# A nanobody against a growth inhibitor from Alicyclobacillaceae

A leucine in one of the target's loops offered a binder both a greasy side chain to pack against and a backbone available for hydrogen bonding. The target was a growth inhibitor from Alicyclobacillaceae, possibly a single domain of it, and the binder was a nanobody.

Target sequence: MTYKAGEIVLTVFPFADLTSRKKRPVLIVSSEPLHRDRGEYIGLMITSHEVRDSWDIEVNDWRQASLLFPSVVRVSKVFGLEDANITRKLGRMTERDLVGVLECFRKALY

Starting nanobody: QVQLQESGGGLVQAGGSLRLSCAASGNTSGIYPMGWYRQAPGKEREFVAAINSEGITTYADSVKGRFTISRDNAKNTVYLQMNSLKPEDTAVYYCASTSADYWGQGTQVTVSS

All structures and effects described here came from computational prediction, and none was confirmed by experiment. Numbering runs sequentially along each chain rather than following an antibody scheme.

That leucine, the target's Leu68, initially lay against the nanobody's Tyr37, Ala100 and Trp103. The binder's CDR2 loop met the target's Ser48, His49 and Glu50, while CDR3 reached its Lys23. Each variant was built from, and compared with, the working design, meaning the best one so far.

## The Leu68 and Phe69 surface

A100Y replaced a CDR3 alanine that rested only on the target's Leu68. The mutation was predicted to strengthen binding and entered the working design. The tyrosine spread across the target's Leu10, Pro25, Leu67, Leu68 and Leu90 and hydrogen-bonded to the Leu68 backbone. Covering a hydrophobic patch beyond alanine's reach probably outweighed some packing lost elsewhere.

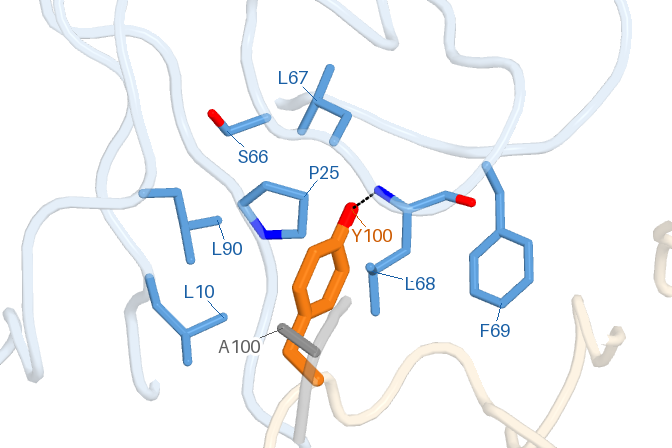
A100Y near the target's Leu10, Pro25, Leu67, Leu68 and Leu90, with the old side chain gray, the new one orange and target residues blue. These views use one predicted model apiece and draw its polar contacts as dashes; a bond that most other predictions lack is treated as absent in the text.

P33T+T98I changed a CDR1 proline lying against the target's Ser48 and Phe69, and a CDR3 threonine that grazed its Lys23 and Phe69. The pair was computed to be highly unfavorable. No reliable binding arrangement emerged, so neither mutation could be singled out.

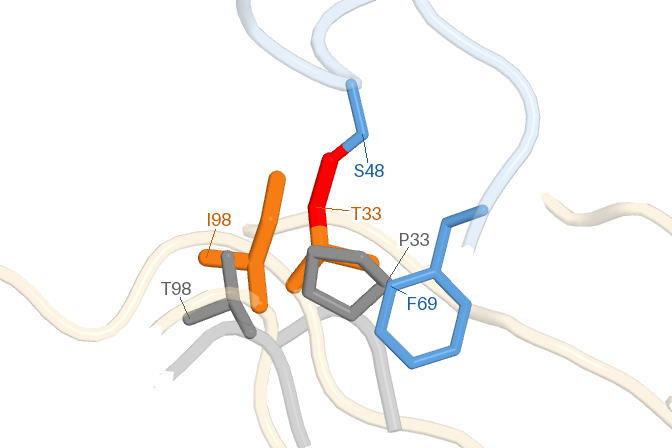
P33T+T98I with the target's Ser48 and Phe69.

S97L enlarged a serine at the fringe of the target's Leu68 and Phe69. Binding was predicted to weaken. The leucine stayed peripheral, and the binder's Thr98 gained packing on the target's Phe69 while its Pro33 lost it. The added bulk may have displaced neighbors without burying itself.

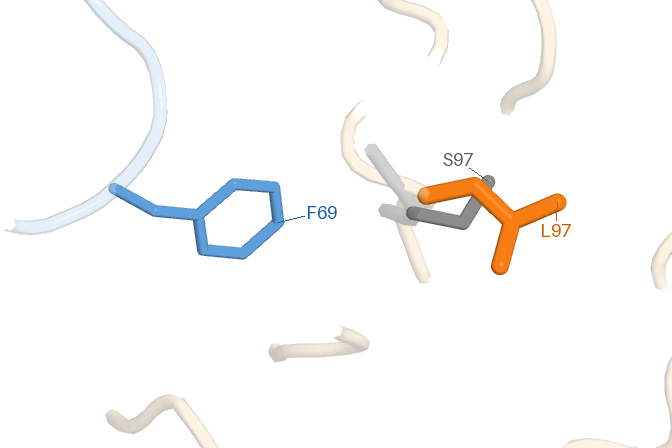
S97L beside the target's Phe69.

T98I, on its own, replaced the threonine that skimmed the target's Lys23 and Phe69. It was computed to be unfavorable, with the isoleucine only brushing the target's Leu68 and Phe69. The penalty was smaller than for P33T+T98I, suggesting that losing the binder's proline had added to the earlier damage.

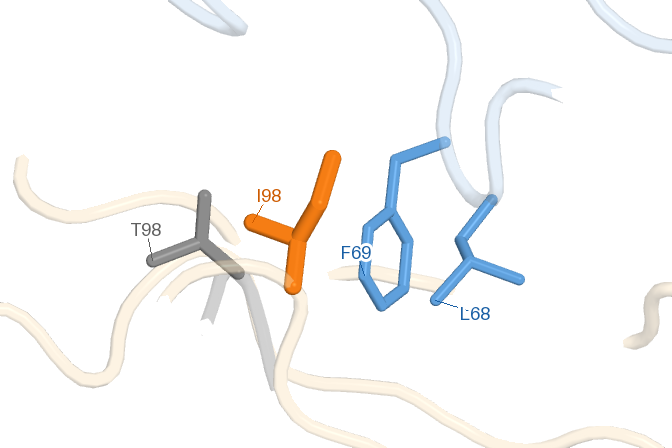
T98I with the target's Leu68 and Phe69.

M34Y+D101Y altered a methionine just touching the target's Phe69 and an aspartate salt-bridged to its Lys23 and Arg88. This combination was predicted to weaken binding. The nanobody shifted, its Tyr34 meeting the target's Phe69 and its Tyr101 taking over much of the hydrophobic patch, including the backbone hydrogen bond. The binder's Tyr100 lost its hold on the target's Leu67 and Leu68, so two tyrosines apparently competed for one site while the salt bridges disappeared.

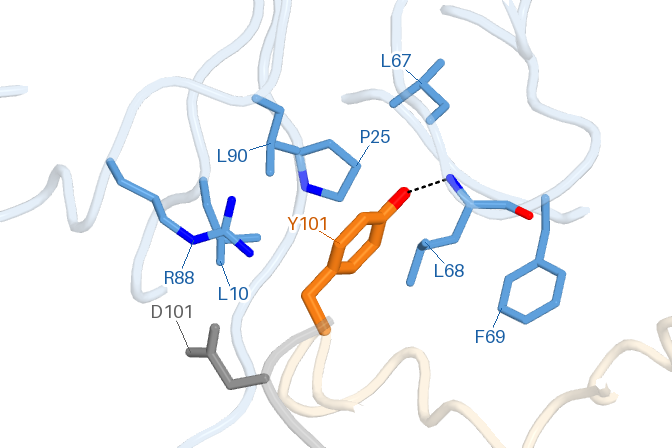
D101Y amid the target's Leu10, Pro25, Leu68, Arg88 and Leu90.

## The His49 edge and the basic residues near CDR3

E54D shortened a CDR2 glutamate that lay loosely beside the target's His49 and Glu50. Predicted binding was essentially unchanged. The aspartate was equally peripheral, so side-chain length seemed to matter little, and the glutamate stayed.

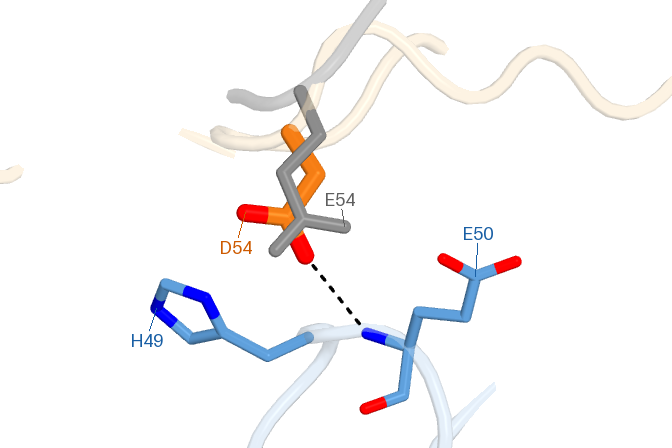
E54D beside the target's His49 and Glu50.

S53R+T98M replaced a serine hydrogen-bonded to the target's His49 and the threonine near its Lys23 and Phe69. The pair was computed to be neutral and was not kept. The binder's Arg53 leaned on the target's His49 without the hydrogen bond, and its Met98 reached the target's Arg24 and Pro25. Gains and losses may have cancelled.

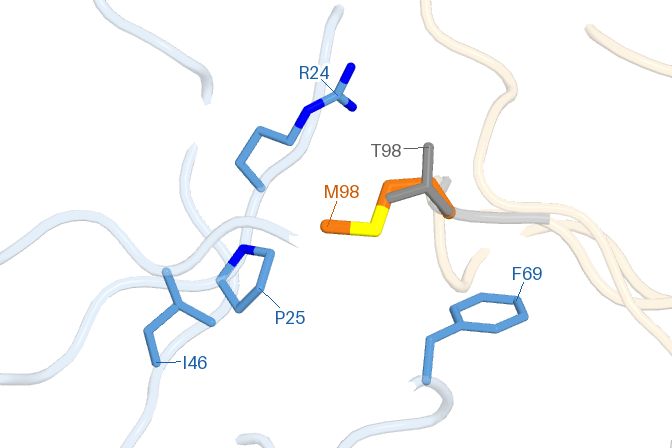
T98M with the target's Arg24, Pro25, Ile46 and Phe69.

D101N removed the charge from the aspartate paired with the target's Lys23 and Arg88. The result was computed to be unfavorable. Asparagine formed neither salt bridge and only grazed the target's Lys23. Because the two side chains are similar in shape, the negative charge was probably what counted.

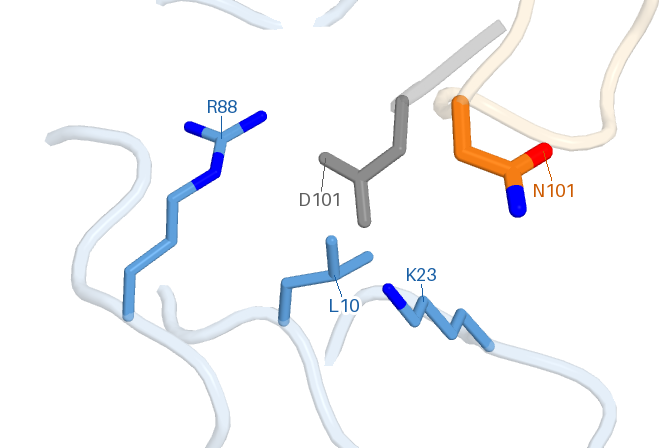
D101N with the target's Leu10, Lys23 and Arg88.

## CDR1, CDR3 and their neighbors

P33F+Y100V exchanged the proline on the target's Ser48 and Phe69 and the tyrosine covering its Leu68 patch. Binding was predicted to weaken sharply, and the complex could not be modelled with confidence. Valine is probably too short to span that patch, although the proline substitution may have contributed too.

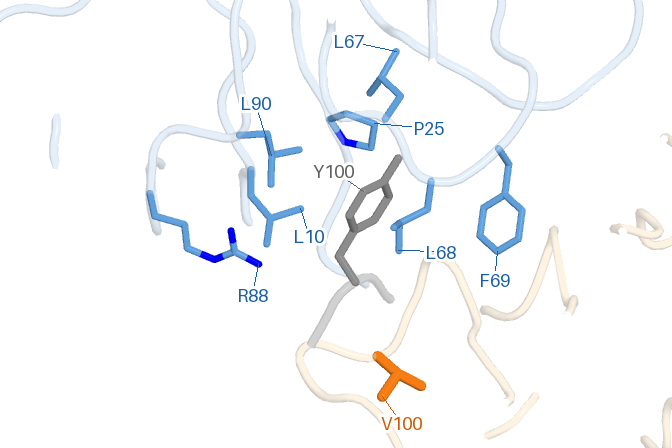
Y100V, laid onto the earlier design's pose, with the target's Leu10, Pro25, Leu67, Leu68 and Leu90.

S29F+S99D changed two serines in faint contact with the target's Lys22 and Lys23, respectively. Together they were computed to be favorable, and both joined the working design. The binder's Phe29 merely brushed the target's Thr19, and Asp99 had no consistent partner, so their own contacts did not explain the gain. The effect may have been indirect, since the binder's Thr98 now hydrogen-bonded to the target's Lys22 and packed against its Phe69.

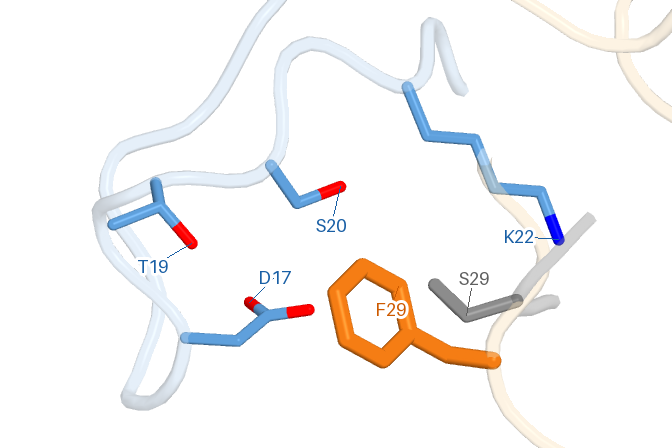
S29F near the target's Asp17, Thr19, Ser20 and Lys22.

S53K replaced the serine hydrogen-bonded to the target's His49. It made no appreciable difference to predicted binding and was not adopted. The lysine gave up that bond and only skimmed the target's Glu50, suggesting the bond was dispensable.

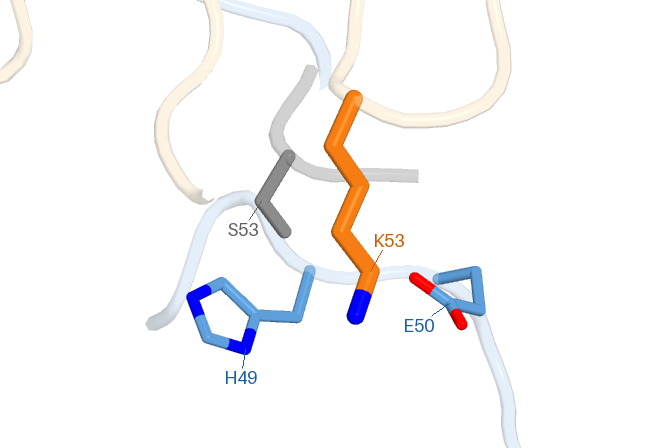
S53K beside the target's His49 and Glu50.

Y100L substituted leucine for the tyrosine that spanned the target's hydrophobic patch and bonded to its Leu68 backbone. This was computed to be strongly unfavorable. The leucine left the patch, keeping only a glancing contact with the target's Lys23. Hydrophobicity alone was apparently insufficient without tyrosine's reach, flat ring or hydroxyl.

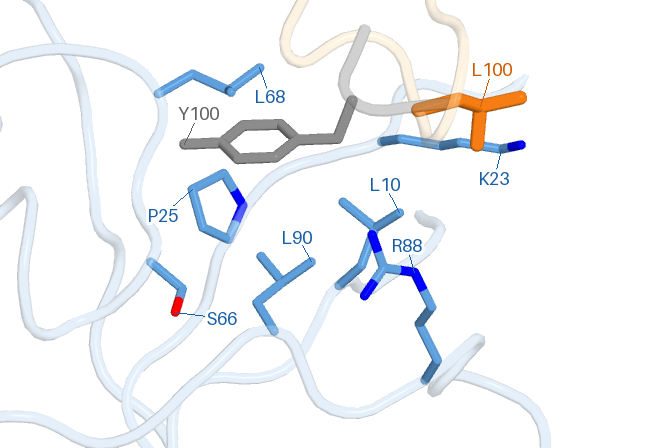
Y100L with the target's Leu10, Lys23, Pro25, Leu68 and Leu90.

A96M lengthened an alanine at the margin of the target's Phe69. The mutation was predicted to weaken binding. Methionine did pack against the target's Leu68 and Phe69, but the binder's Thr98 lost its hydrogen bond to the target's Lys22. The new packing may have come at the expense of CDR3's fit.

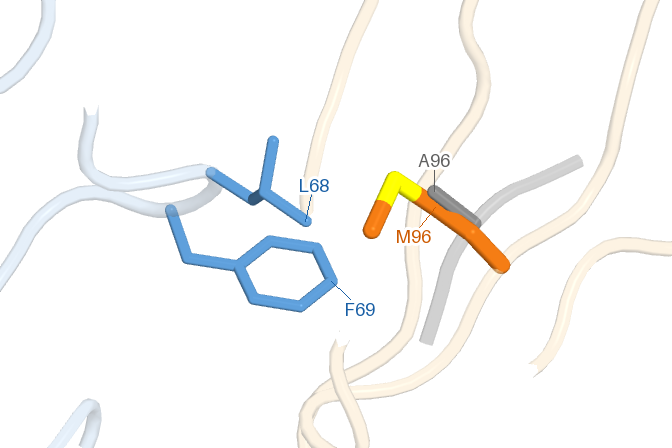
A96M against the target's Leu68 and Phe69.

F29L+Y100F changed the phenylalanine near the target's Thr19 and stripped the hydroxyl from the tyrosine on its Leu68 patch. A large weakening of binding was predicted, with no trustworthy placement of the nanobody. This fitted a role for the hydroxyl, but the accompanying mutation left that unproven.

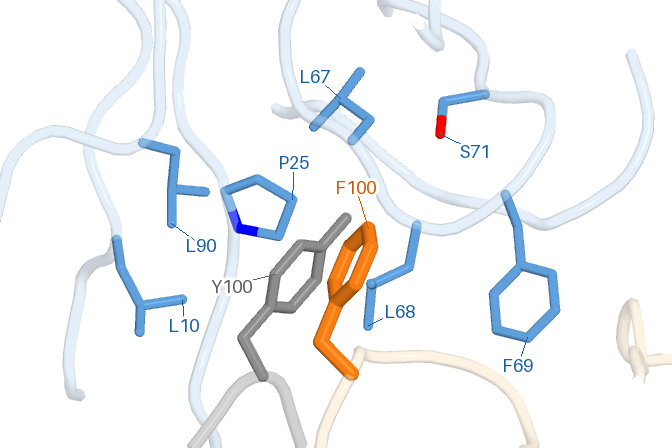
Y100F with the target's Leu10, Pro25, Leu67, Leu68, Phe69 and Leu90.

T98G removed a side chain that was now hydrogen-bonded to the target's Lys22 and packed on its Phe69. It was predicted to strengthen binding and was carried forward. Glycine itself made little contact, but in CDR1, Ile31 settled against the target's Lys22, while Tyr32 packed on the target's Lys23 and hydrogen-bonded to its backbone. Glycine's flexibility may have let the loops seat differently.

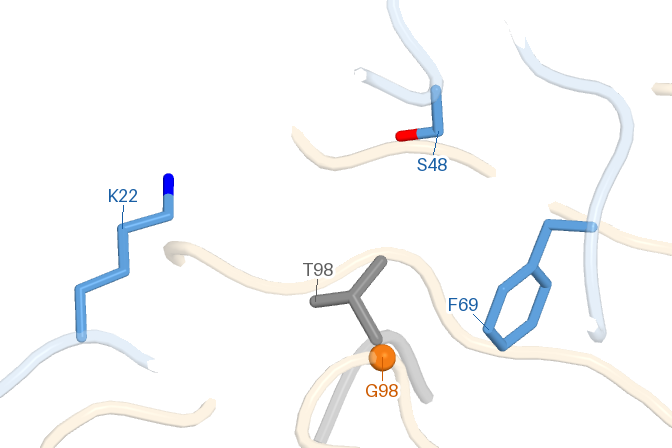
T98G with the target's Lys22, Ser48 and Phe69.

G98N put a side chain back where glycine lightly touched the target's Lys23 and Phe69. It was computed to be markedly unfavorable. Asparagine made the same faint contacts, yet the binder's Tyr32 and Asp99 both stopped packing on the target's Lys23. Again the position seemed to act through its neighbors.

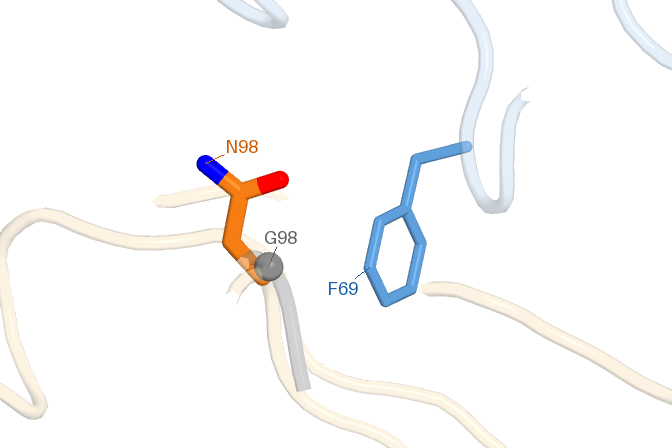
G98N beside the target's Phe69.

## The Glu50 rim and the Lys23 and Leu68 contacts

I56V trimmed a CDR2 isoleucine resting on the target's Glu50. The computed effect was negligible, and isoleucine was retained. Valine kept the same contact, so the extra carbon probably added little.

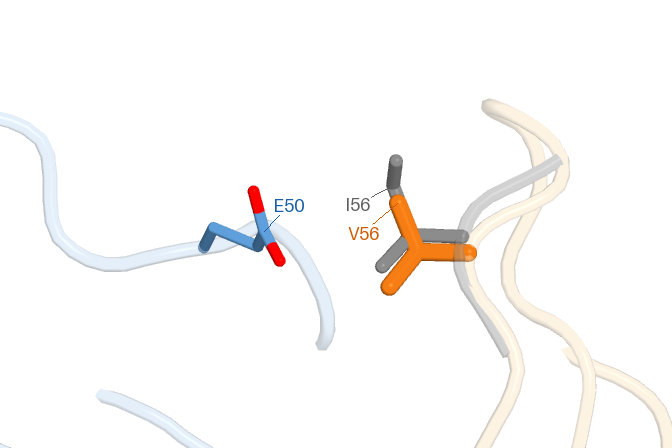
I56V against the target's Glu50.

Y32N+Y100R replaced the tyrosine holding the target's Lys23 and the one anchored on its Leu68 patch. Binding was predicted to weaken greatly. The binder's Asn32 lost the hold on the target's Lys23. Its Arg100 touched the target's Leu68 and hydrogen-bonded to the Ser66 backbone but left the rest of the patch, plausibly a poor home for a charged group. Either loss could have contributed.

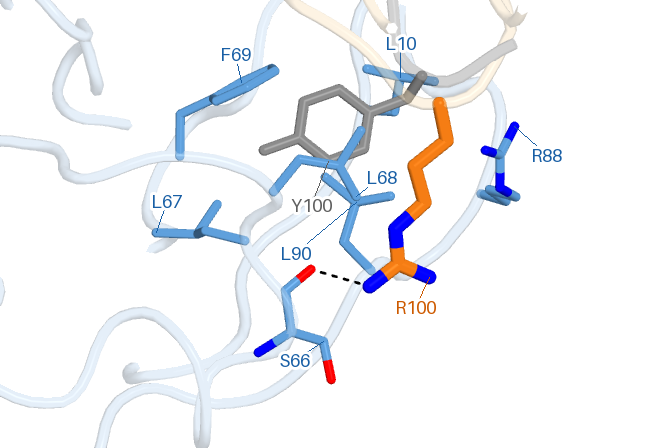
Y100R with the target's Leu10, Ser66, Leu67, Leu68, Arg88 and Leu90.

## The whole interface

The best design combined S29F+T98G+S99D+A100Y. It was predicted to bind far more strongly than the starting nanobody, although its modelled interface was only moderately confident.

Final nanobody: QVQLQESGGGLVQAGGSLRLSCAASGNTFGIYPMGWYRQAPGKEREFVAAINSEGITTYADSVKGRFTISRDNAKNTVYLQMNSLKPEDTAVYYCASGDYDYWGQGTQVTVSS

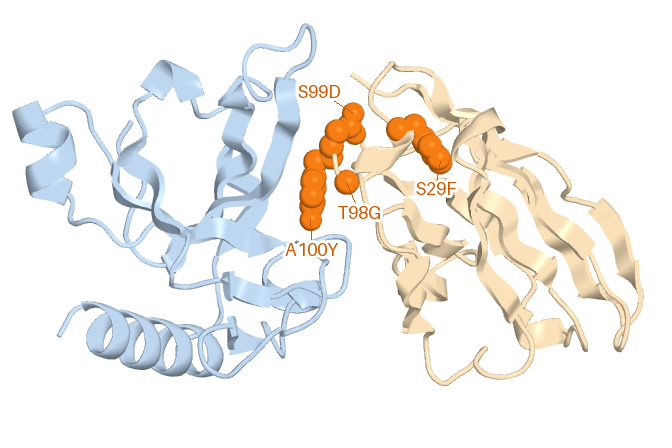
The final complex, with the target pale blue, the binder pale orange and side chains that differ from the start as orange spheres.

The predictions favored, above all, tyrosine at binder position 100, covering the target's Leu10, Leu67, Leu68 and Leu90 and bonding to the Leu68 backbone. The binder's Tyr37 and Trp103 flanked that same leucine, and its Phe47 met the target's Trp62, Arg63 and Pro70. Glycine was preferred at binder position 98, apparently helping Ile31 and Tyr32 reach the target's Lys22 and Lys23. The binder's Phe29 and Asp99 were supported only as a pair. Aspartate was favored over asparagine at position 101, although its salt bridges did not feature in the final model.

Binder positions 53, 54 and 56 tolerated the substitutions tried, without predicted gain. The predictions argued against bulkier residues at 96 and 97, isoleucine or asparagine at 98, a competing tyrosine at 101 and any tested replacement of Tyr100. They also favored keeping the binder's Pro33 and Tyr32, though these were only ever changed alongside other mutations.